The target is translation initiation factor IF-1.

Target sequence: MAKEEAIEVQGVVKEALPNTTFRVELEGGHIILAHLSGKMRKHYIRIVPGDSVKVELSPYDLNKGRIVFRER

Starting nanobody, numbered sequentially along the chain: EVQLVESGGGLVQTGGSLRLSCTASGSMSRFTIMGWYRQVPGTQYELVAGIFSTGRAFYEDSVKGRFTISRDNAKNTLYLQMNSLKPEDTGMYYCAGGFRGEPTQSWGQGTQVTVSS

The predicted pose of the binder on its target:
């Protein structure tokens, strides 16, 4: 299931939480709980509130996702 | 608590169309996101299509161009128009919605779609 085609959406990080987890606001004020992808952790990408990010939505929960890219 | 009820499923031949409906028990305008999931027997659920409260829709690649999600807040109803159906689209379809600032997601009970060859 993790290899299914993922739906990517853009959002803005609102809050950093423990364990590389973040609240990310998407279009229309929708807020998800997102974790940092393993690839981004491997490359030491830091995420702070205010950053623009791309998120893969969970195939199981529209309120959860994975941050896969940080936009400048 | 908002409850979601799906309808419109059924048996259809390959190439056919169905329109699924999902009616909310309370005001649907409070959902910041809604979507449709499906489960093929023996597999996990997959997100098929979603729609933000702004009206912007997004789709899984396998249904893009064939399925259309829409929401009608005045009727408290979310729709999924499914065209050019394939046997691979067979499954239980669930409506889901998320509230602003809440980590939980409301789910419906599901409606069966069966596509025969």
């Amino acid at each position: 299931m993790a290899k299914e085609e993922a739906i990517e959406v853009q959002g803005v990080v609102k809050e950093a939480l423990p364990n590389t987890t973040f609240r990310v606001e998407l279009e229309g004020g929708h807020i998800i709980l997102a974790h940092l992808s393993g690839k981004m952790r491997k490359h030491y990408i830091r995420i702070v509130p205010g950053d623009s990010v791309k998120v893969e939505l969970s195939p199981y929960d529209l309120n959860k996702g994975r941050i896969v890219f940080r936009e400048r | 608590e908002v409850q979601l009820v799906e309808s419109g499923g059924g048996l259809v031949q390959t190439g056919g169309s169905l329109r699924l409906s999902c009616t909310a028990s309370g005001s649907m305008s409070r959902f910041t996101i809604m979507g449709w999931y499906r489960q093929v027997p023996g597999t996990q659920y997959e997100l098929v299509a979603g729609i933000f409260s702004t009206g912007r829709a997004f789709y899984e690649d396998s249904v893009k161009g064939r399925f259309t999600i829409s929401r009608d807040n005045a009727k408290n109803t979310l729709y999924l128009q499914m065209n050019s159906l394939k046997p691979e689209d067979t499954g239980m379809y669930y409506c889901a919605g998320g509230f602003r600032g809440e980590p939980t997601q409301s789910w419906g009970q599901g409606t069966q779609v069966t596509v025969s060859s």

All structures here are models, and every effect on binding was predicted by evaluating them rather than measured.

## Design 1: G35H

The G35H swap in CDR1 was predicted to weaken binding. The binder's G35 had only grazed target L62, and with histidine there the model found no reliable binding arrangement. Glycine has no side chain, so it may have left room that L62 needed and that an imidazole ring would crowd.

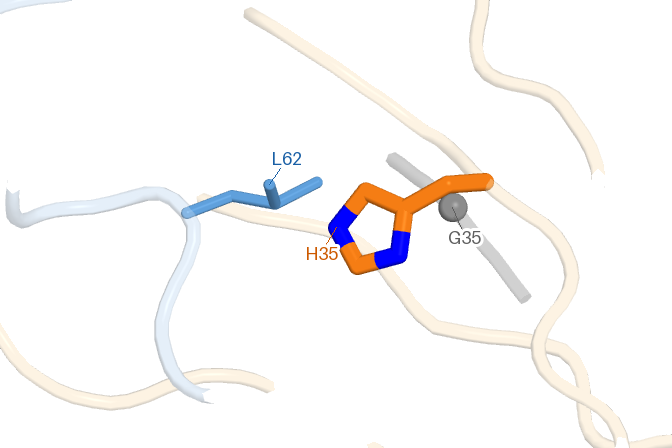
G35H is shown near target L62, with the old side chain in gray, the new one in orange and target residues in blue. Each close-up shows one of several predicted models, with close polar atoms joined by dashes; the description keeps to bonds found in a majority of the models.

## Design 2: F52L

With F52L in CDR2, predicted binding was essentially unchanged. The phenylalanine had rested against target V9, L26 and E27. Leucine kept L26 and E27, while the binder's F58 took over V9 and its Q44 lost packing against target Y60. A sizeable aliphatic side chain apparently could stand in for the ring, but the starting design remained the best so far.

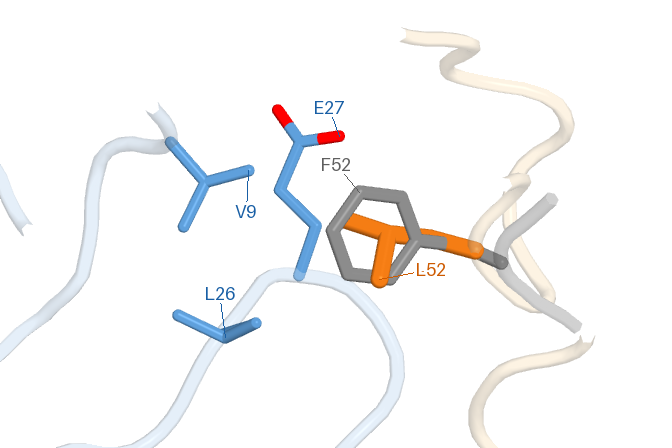
F52L is shown with target V9, L26 and E27.

## Design 3: F52P

F52P, at the same CDR2 position, was predicted to weaken binding greatly. No dependable complex emerged to compare with the phenylalanine's contacts at target V9, L26 and E27. Proline reaches much less far than phenylalanine or leucine and also restricts the backbone, so it may have both uncovered this patch and distorted CDR2.

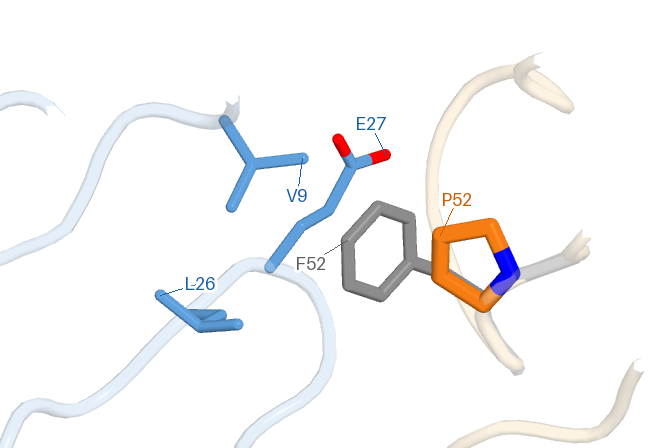
F52P, laid onto the earlier design's pose, is shown with target V9, L26 and E27.

## Design 4: I33Q/G35L

Pairing I33Q/G35L in CDR1 sharply reduced predicted binding. The binder's I33 had lain against target H30 and L62, with G35 at the edge of L62, and the variant could not be placed with confidence. One swap made a hydrophobic contact polar and the other added bulk where there had been none, but this design could not separate their effects.

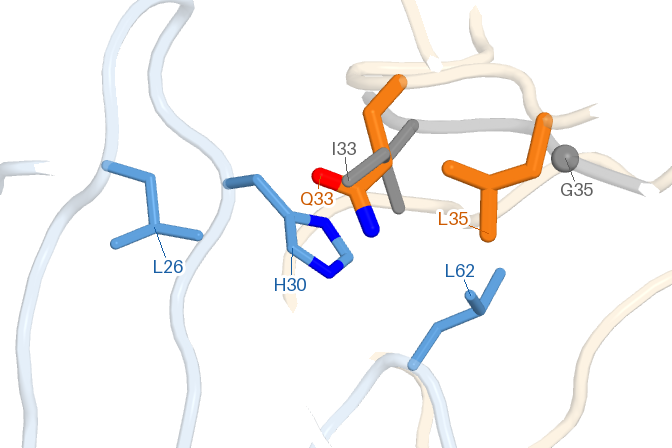
I33Q/G35L is shown with target L26, H30 and L62.

## Design 5: I33Y

On its own, I33Y in CDR1 was predicted to weaken binding severely. The model no longer settled on a bound position. Isoleucine had fitted against both target H30 and L62, and the likely inference is that this space suited a compact, nonpolar side chain better than a long ring ending in a hydroxyl.

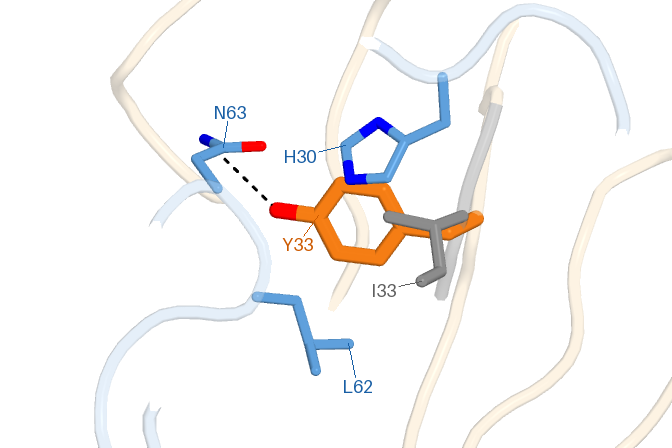
I33Y is shown with target H30, L62 and N63.

## Design 6: A96T

A96T, at the base of CDR3, left predicted binding about where it was. Threonine, like alanine, only brushed target L62. Further along the loop, the binder's T104 lost its backbone hydrogen bond to target N63, and Q105 moved off target L62. Those contacts seemed to contribute little, and the swap was not kept.

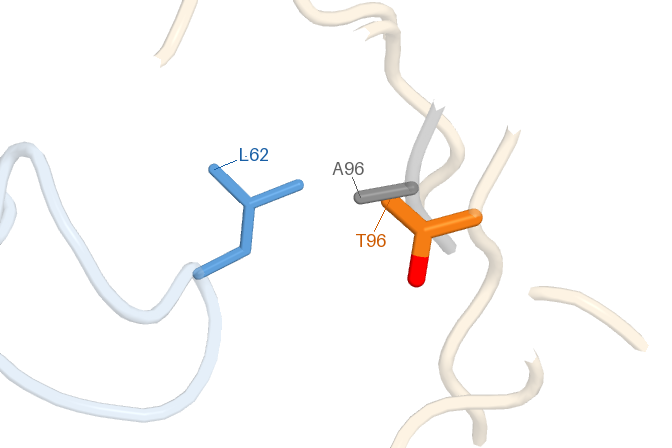
A96T is shown with target L62.

## Design 7: A96P

Predicted binding was also largely unchanged by A96P. Proline gave up alanine's faint contact with target L62. The backbone hydrogen bonds from binder P103 and T104 to target N63 disappeared, as did the bond from binder Y37 to the backbone of target D61. Position 96 looked peripheral, and alanine stayed.

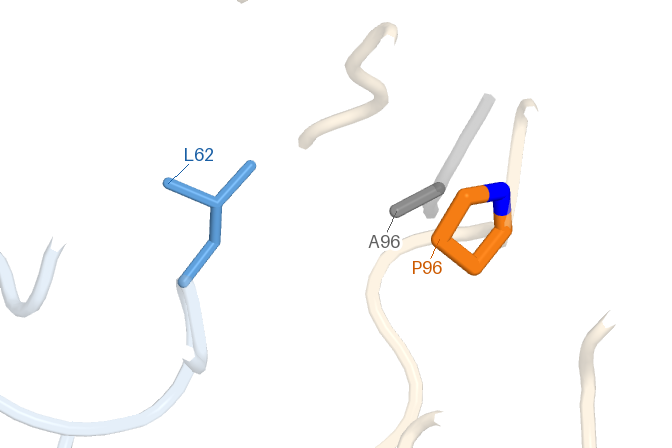
A96P is shown with target L62.

## Design 8: F52T

The CDR2 swap F52T was predicted to weaken binding. Where phenylalanine had covered target V9, L26 and E27, threonine yielded no trustworthy placement. Taken with the leucine and proline results, this suggested that the position needed hydrophobic reach, which a short, partly polar side chain could not supply.

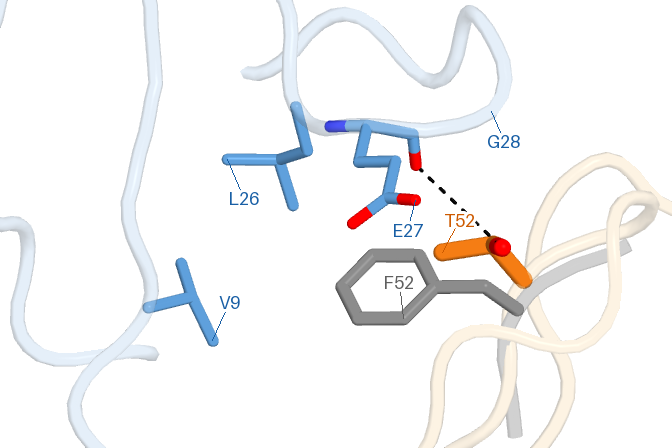
F52T is shown with target V9, L26, E27 and G28.

## Design 9: R56K

R56K in CDR2 made no clear difference to predicted binding. Arginine had formed a salt bridge with target E27, whereas lysine merely lay alongside it. Binder Q105 gained a hydrogen bond to the backbone of target Y60, while binder Y37 and L47 lost theirs to the backbones of target L62 and P59. The salt bridge appeared dispensable, and the starting design remained the best so far.

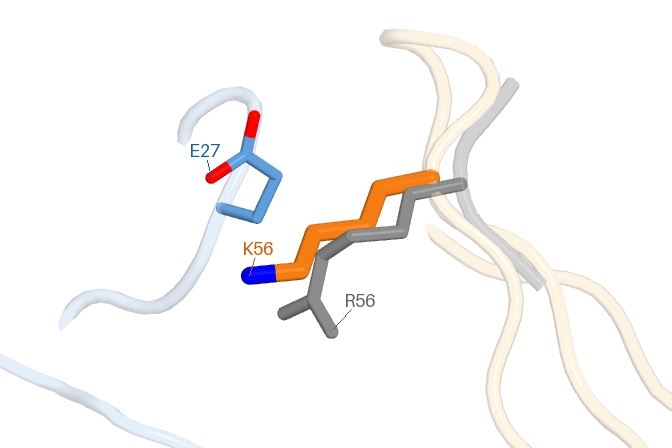
R56K is shown with target E27.

## Design 10: R56T/P103T

Combining R56T in CDR2 with P103T in CDR3 was predicted to strengthen binding. Binder T56 stayed against target E27, replacing the salt bridge with a hydrogen bond. Binder T103 lost proline's backbone hydrogen bond to target N63 and only skimmed target D61, N63 and K64.

The surrounding contacts shifted too: binder L47 moved from target P59 toward L57, F58 reached target V9, and Q105 bonded to the backbone of target Y60. A short hydroxyl side chain may engage E27 with less loss of flexibility than arginine, and removing proline may have relaxed CDR3. Neither swap was tested alone, so the gain belonged to the pair, and both were carried forward.

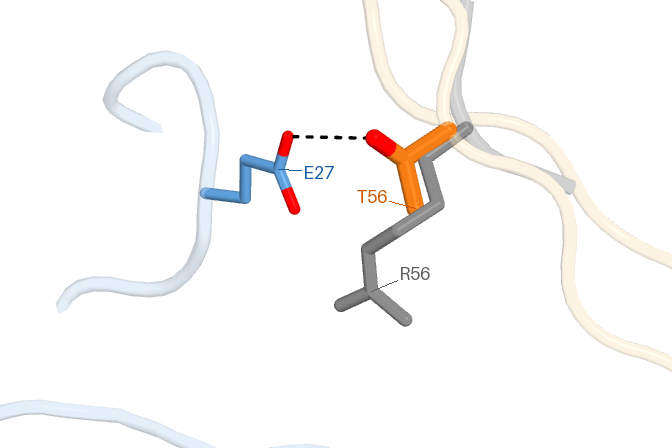
R56T is shown with target E27.

## Design 11: T32Q/I33L

Against the new best design so far, T32Q/I33L in CDR1 reduced predicted binding. Binder T32 had hydrogen bonded to target H30. The longer glutamine still touched H30 but bonded to the backbone of target G28 instead. Leucine at 33 met target H30 and L62, just as isoleucine had. Either the redirected bond or the altered branching could have been responsible, and both swaps were dropped.

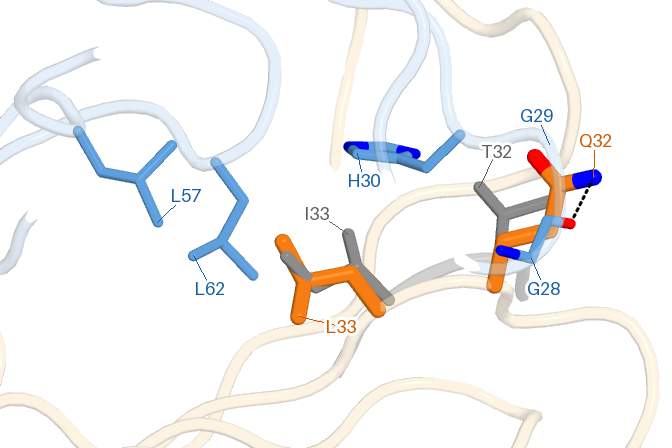
T32Q/I33L is shown with target G28, G29, H30, L57 and L62.

## Design 12: M28L

M28L in CDR1 had no appreciable effect on predicted binding. Neither methionine nor leucine made lasting contact with the target, which fitted a conservative exchange away from the interface. Methionine was retained.

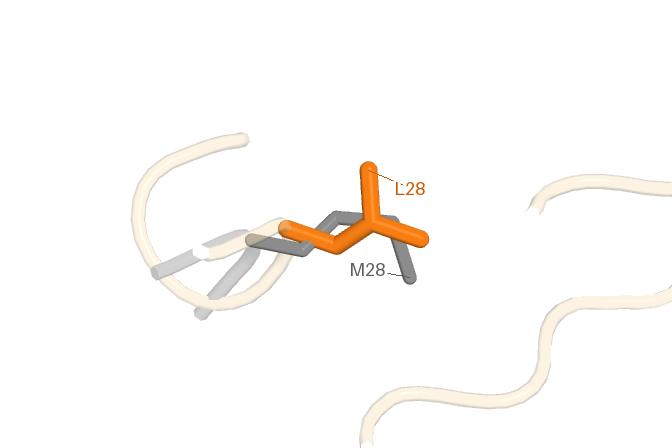
M28L is shown with no target residue close enough to be drawn.

## Design 13: G98T

Predicted binding improved with G98T in CDR3. Glycine had been only loosely in touch with target H30, L62 and N63. Threonine sat against H30 and N63 and hydrogen bonded to N63, probably filling a gap with a side chain suited to these polar neighbors.

Binder T32 also regained contact with target G29. Binder L47 left target I7 and L57 and returned to P59, restoring their backbone hydrogen bond. G98T joined R56T/P103T in the best design so far.

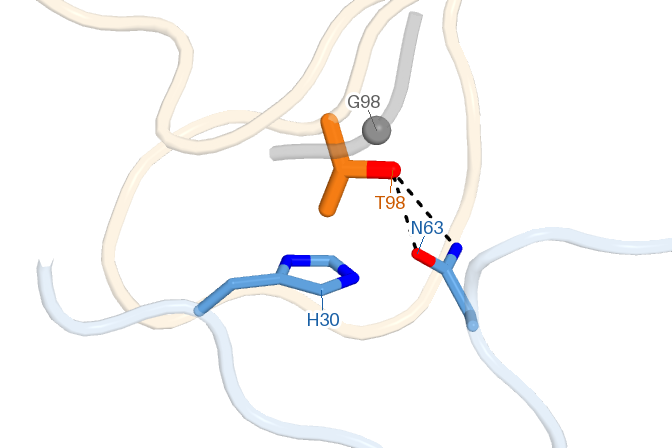
G98T is shown with target H30 and N63.

## Design 14: F99L

F99L, at the next CDR3 position, was predicted to strengthen binding. Neither side chain had persistent contact with the target, so the contacts did not explain the gain. An indirect effect on the loop's shape was possible but not demonstrated. The swap was carried forward.

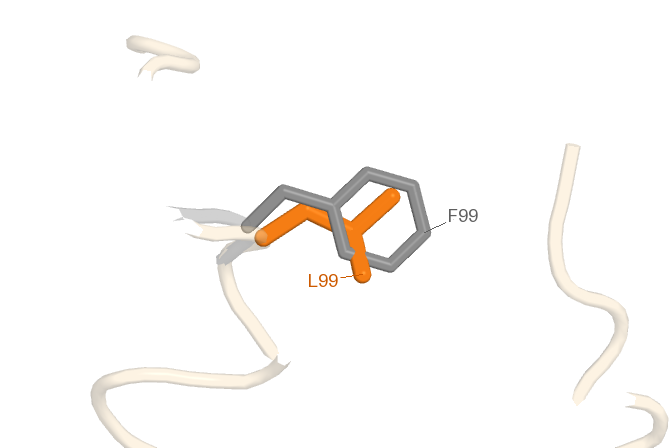
F99L is shown with no target residue close enough to be drawn.

## Design 15: I33Q

Made alone on the best design so far, I33Q in CDR1 greatly reduced predicted binding. Glutamine still reached target H30 and L62, so the partners were the same and the difference presumably lay in the chemistry. An amide held against L62 would be shielded from water with no hydrogen bond in return. This swap could have accounted for the loss in design 4, although the background differed.

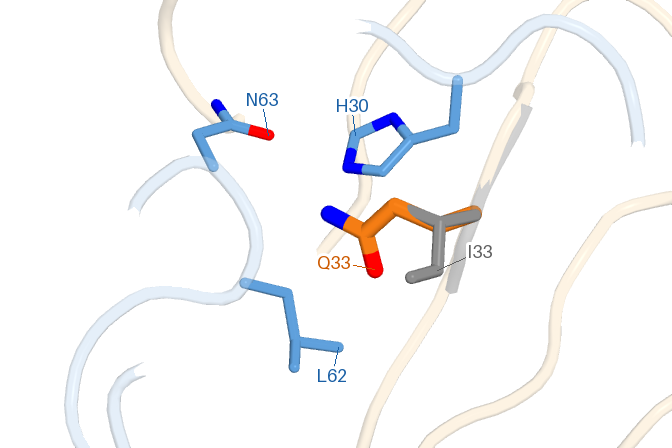
I33Q is shown with target H30, L62 and N63.

## Design 16: I33W/F52S

Together, I33W in CDR1 and F52S in CDR2 were predicted to weaken binding drastically. Binder I33 had contacted target H30 and L62, and F52 had by now spanned target V9, L26, E27 and H30. The variant gave no credible bound structure. A large ring at 33 and a short polar residue at 52 each resembled an earlier unfavorable swap, but their shares of this loss were unknown.

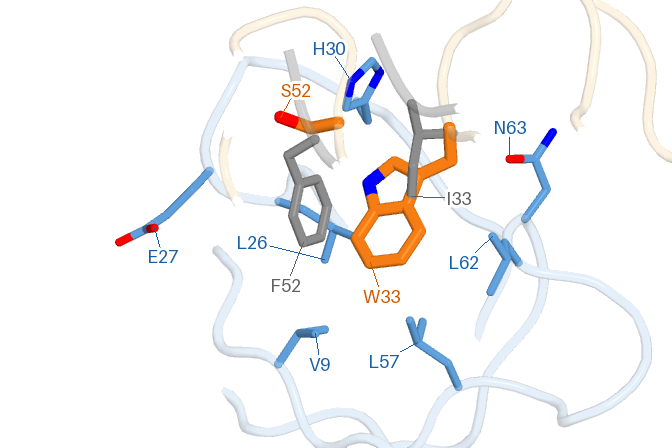
I33W/F52S is shown with target V9, L26, E27, H30, L57, L62 and N63.

## Design 17: F58I

After F58I in CDR2, predicted binding was about the same. Phenylalanine had touched target I7, L57 and L62, while isoleucine kept only I7, and binder Y37 picked up contact with target D61. The ring's wider coverage apparently was not essential, though with no gain from the swap, phenylalanine stayed.

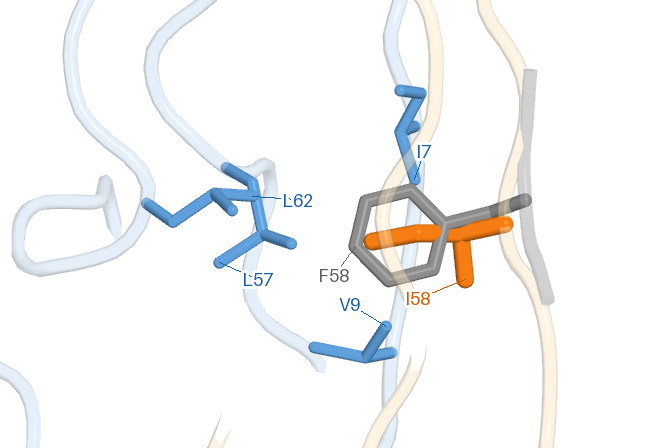
F58I is shown with target I7, V9, L57 and L62.

## What the predictions favor

The best design overall was design 14, carrying R56T/G98T/F99L/P103T. Its predicted binding was much stronger than the starting nanobody's, although its modelled interface was only moderately certain.

Final sequence: EVQLVESGGGLVQTGGSLRLSCTASGSMSRFTIMGWYRQVPGTQYELVAGIFSTGTAFYEDSVKGRFTISRDNAKNTLYLQMNSLKPEDTGMYYCAGTLRGETTQSWGQGTQVTVSS

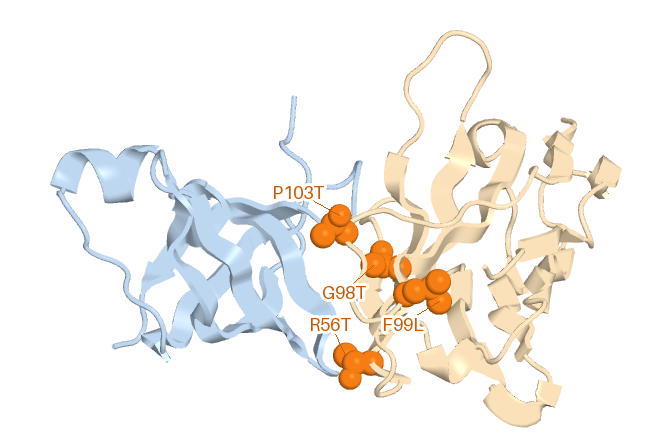
The whole final complex is shown with the target in pale blue, the binder in pale orange and the side chains that differ from the start as orange spheres.

The predictions favored a hydrophobic center, with binder positions 33 and 52 the most sensitive. Position 33 did best as isoleucine, against target H30 and L62. Position 52 needed a substantial nonpolar side chain, phenylalanine or leucine, over the target's strand residues around L26 and E27. Position 58 accepted either phenylalanine or isoleucine beside target I7. Framework residues Y37, Q44 and L47 lined the target's loop from P59 to L62, but were never varied.

Around that center, the favored design used short hydroxyl side chains. Binder T32 bonded to target H30, S53 to the backbone of target G28, T54 and T56 to target E27, and T98 to target N63. Of these, T98 had the clearest support, as a single swap. E27 did not require a positively charged partner. The predictions also favored T103, tested only with T56, and L99, for reasons the contacts did not reveal.

The changes to avoid, by these predictions, were glutamine or a large aromatic residue at 33, proline or a small polar residue at 52, bulk in place of G35, and the T32Q/I33L pair.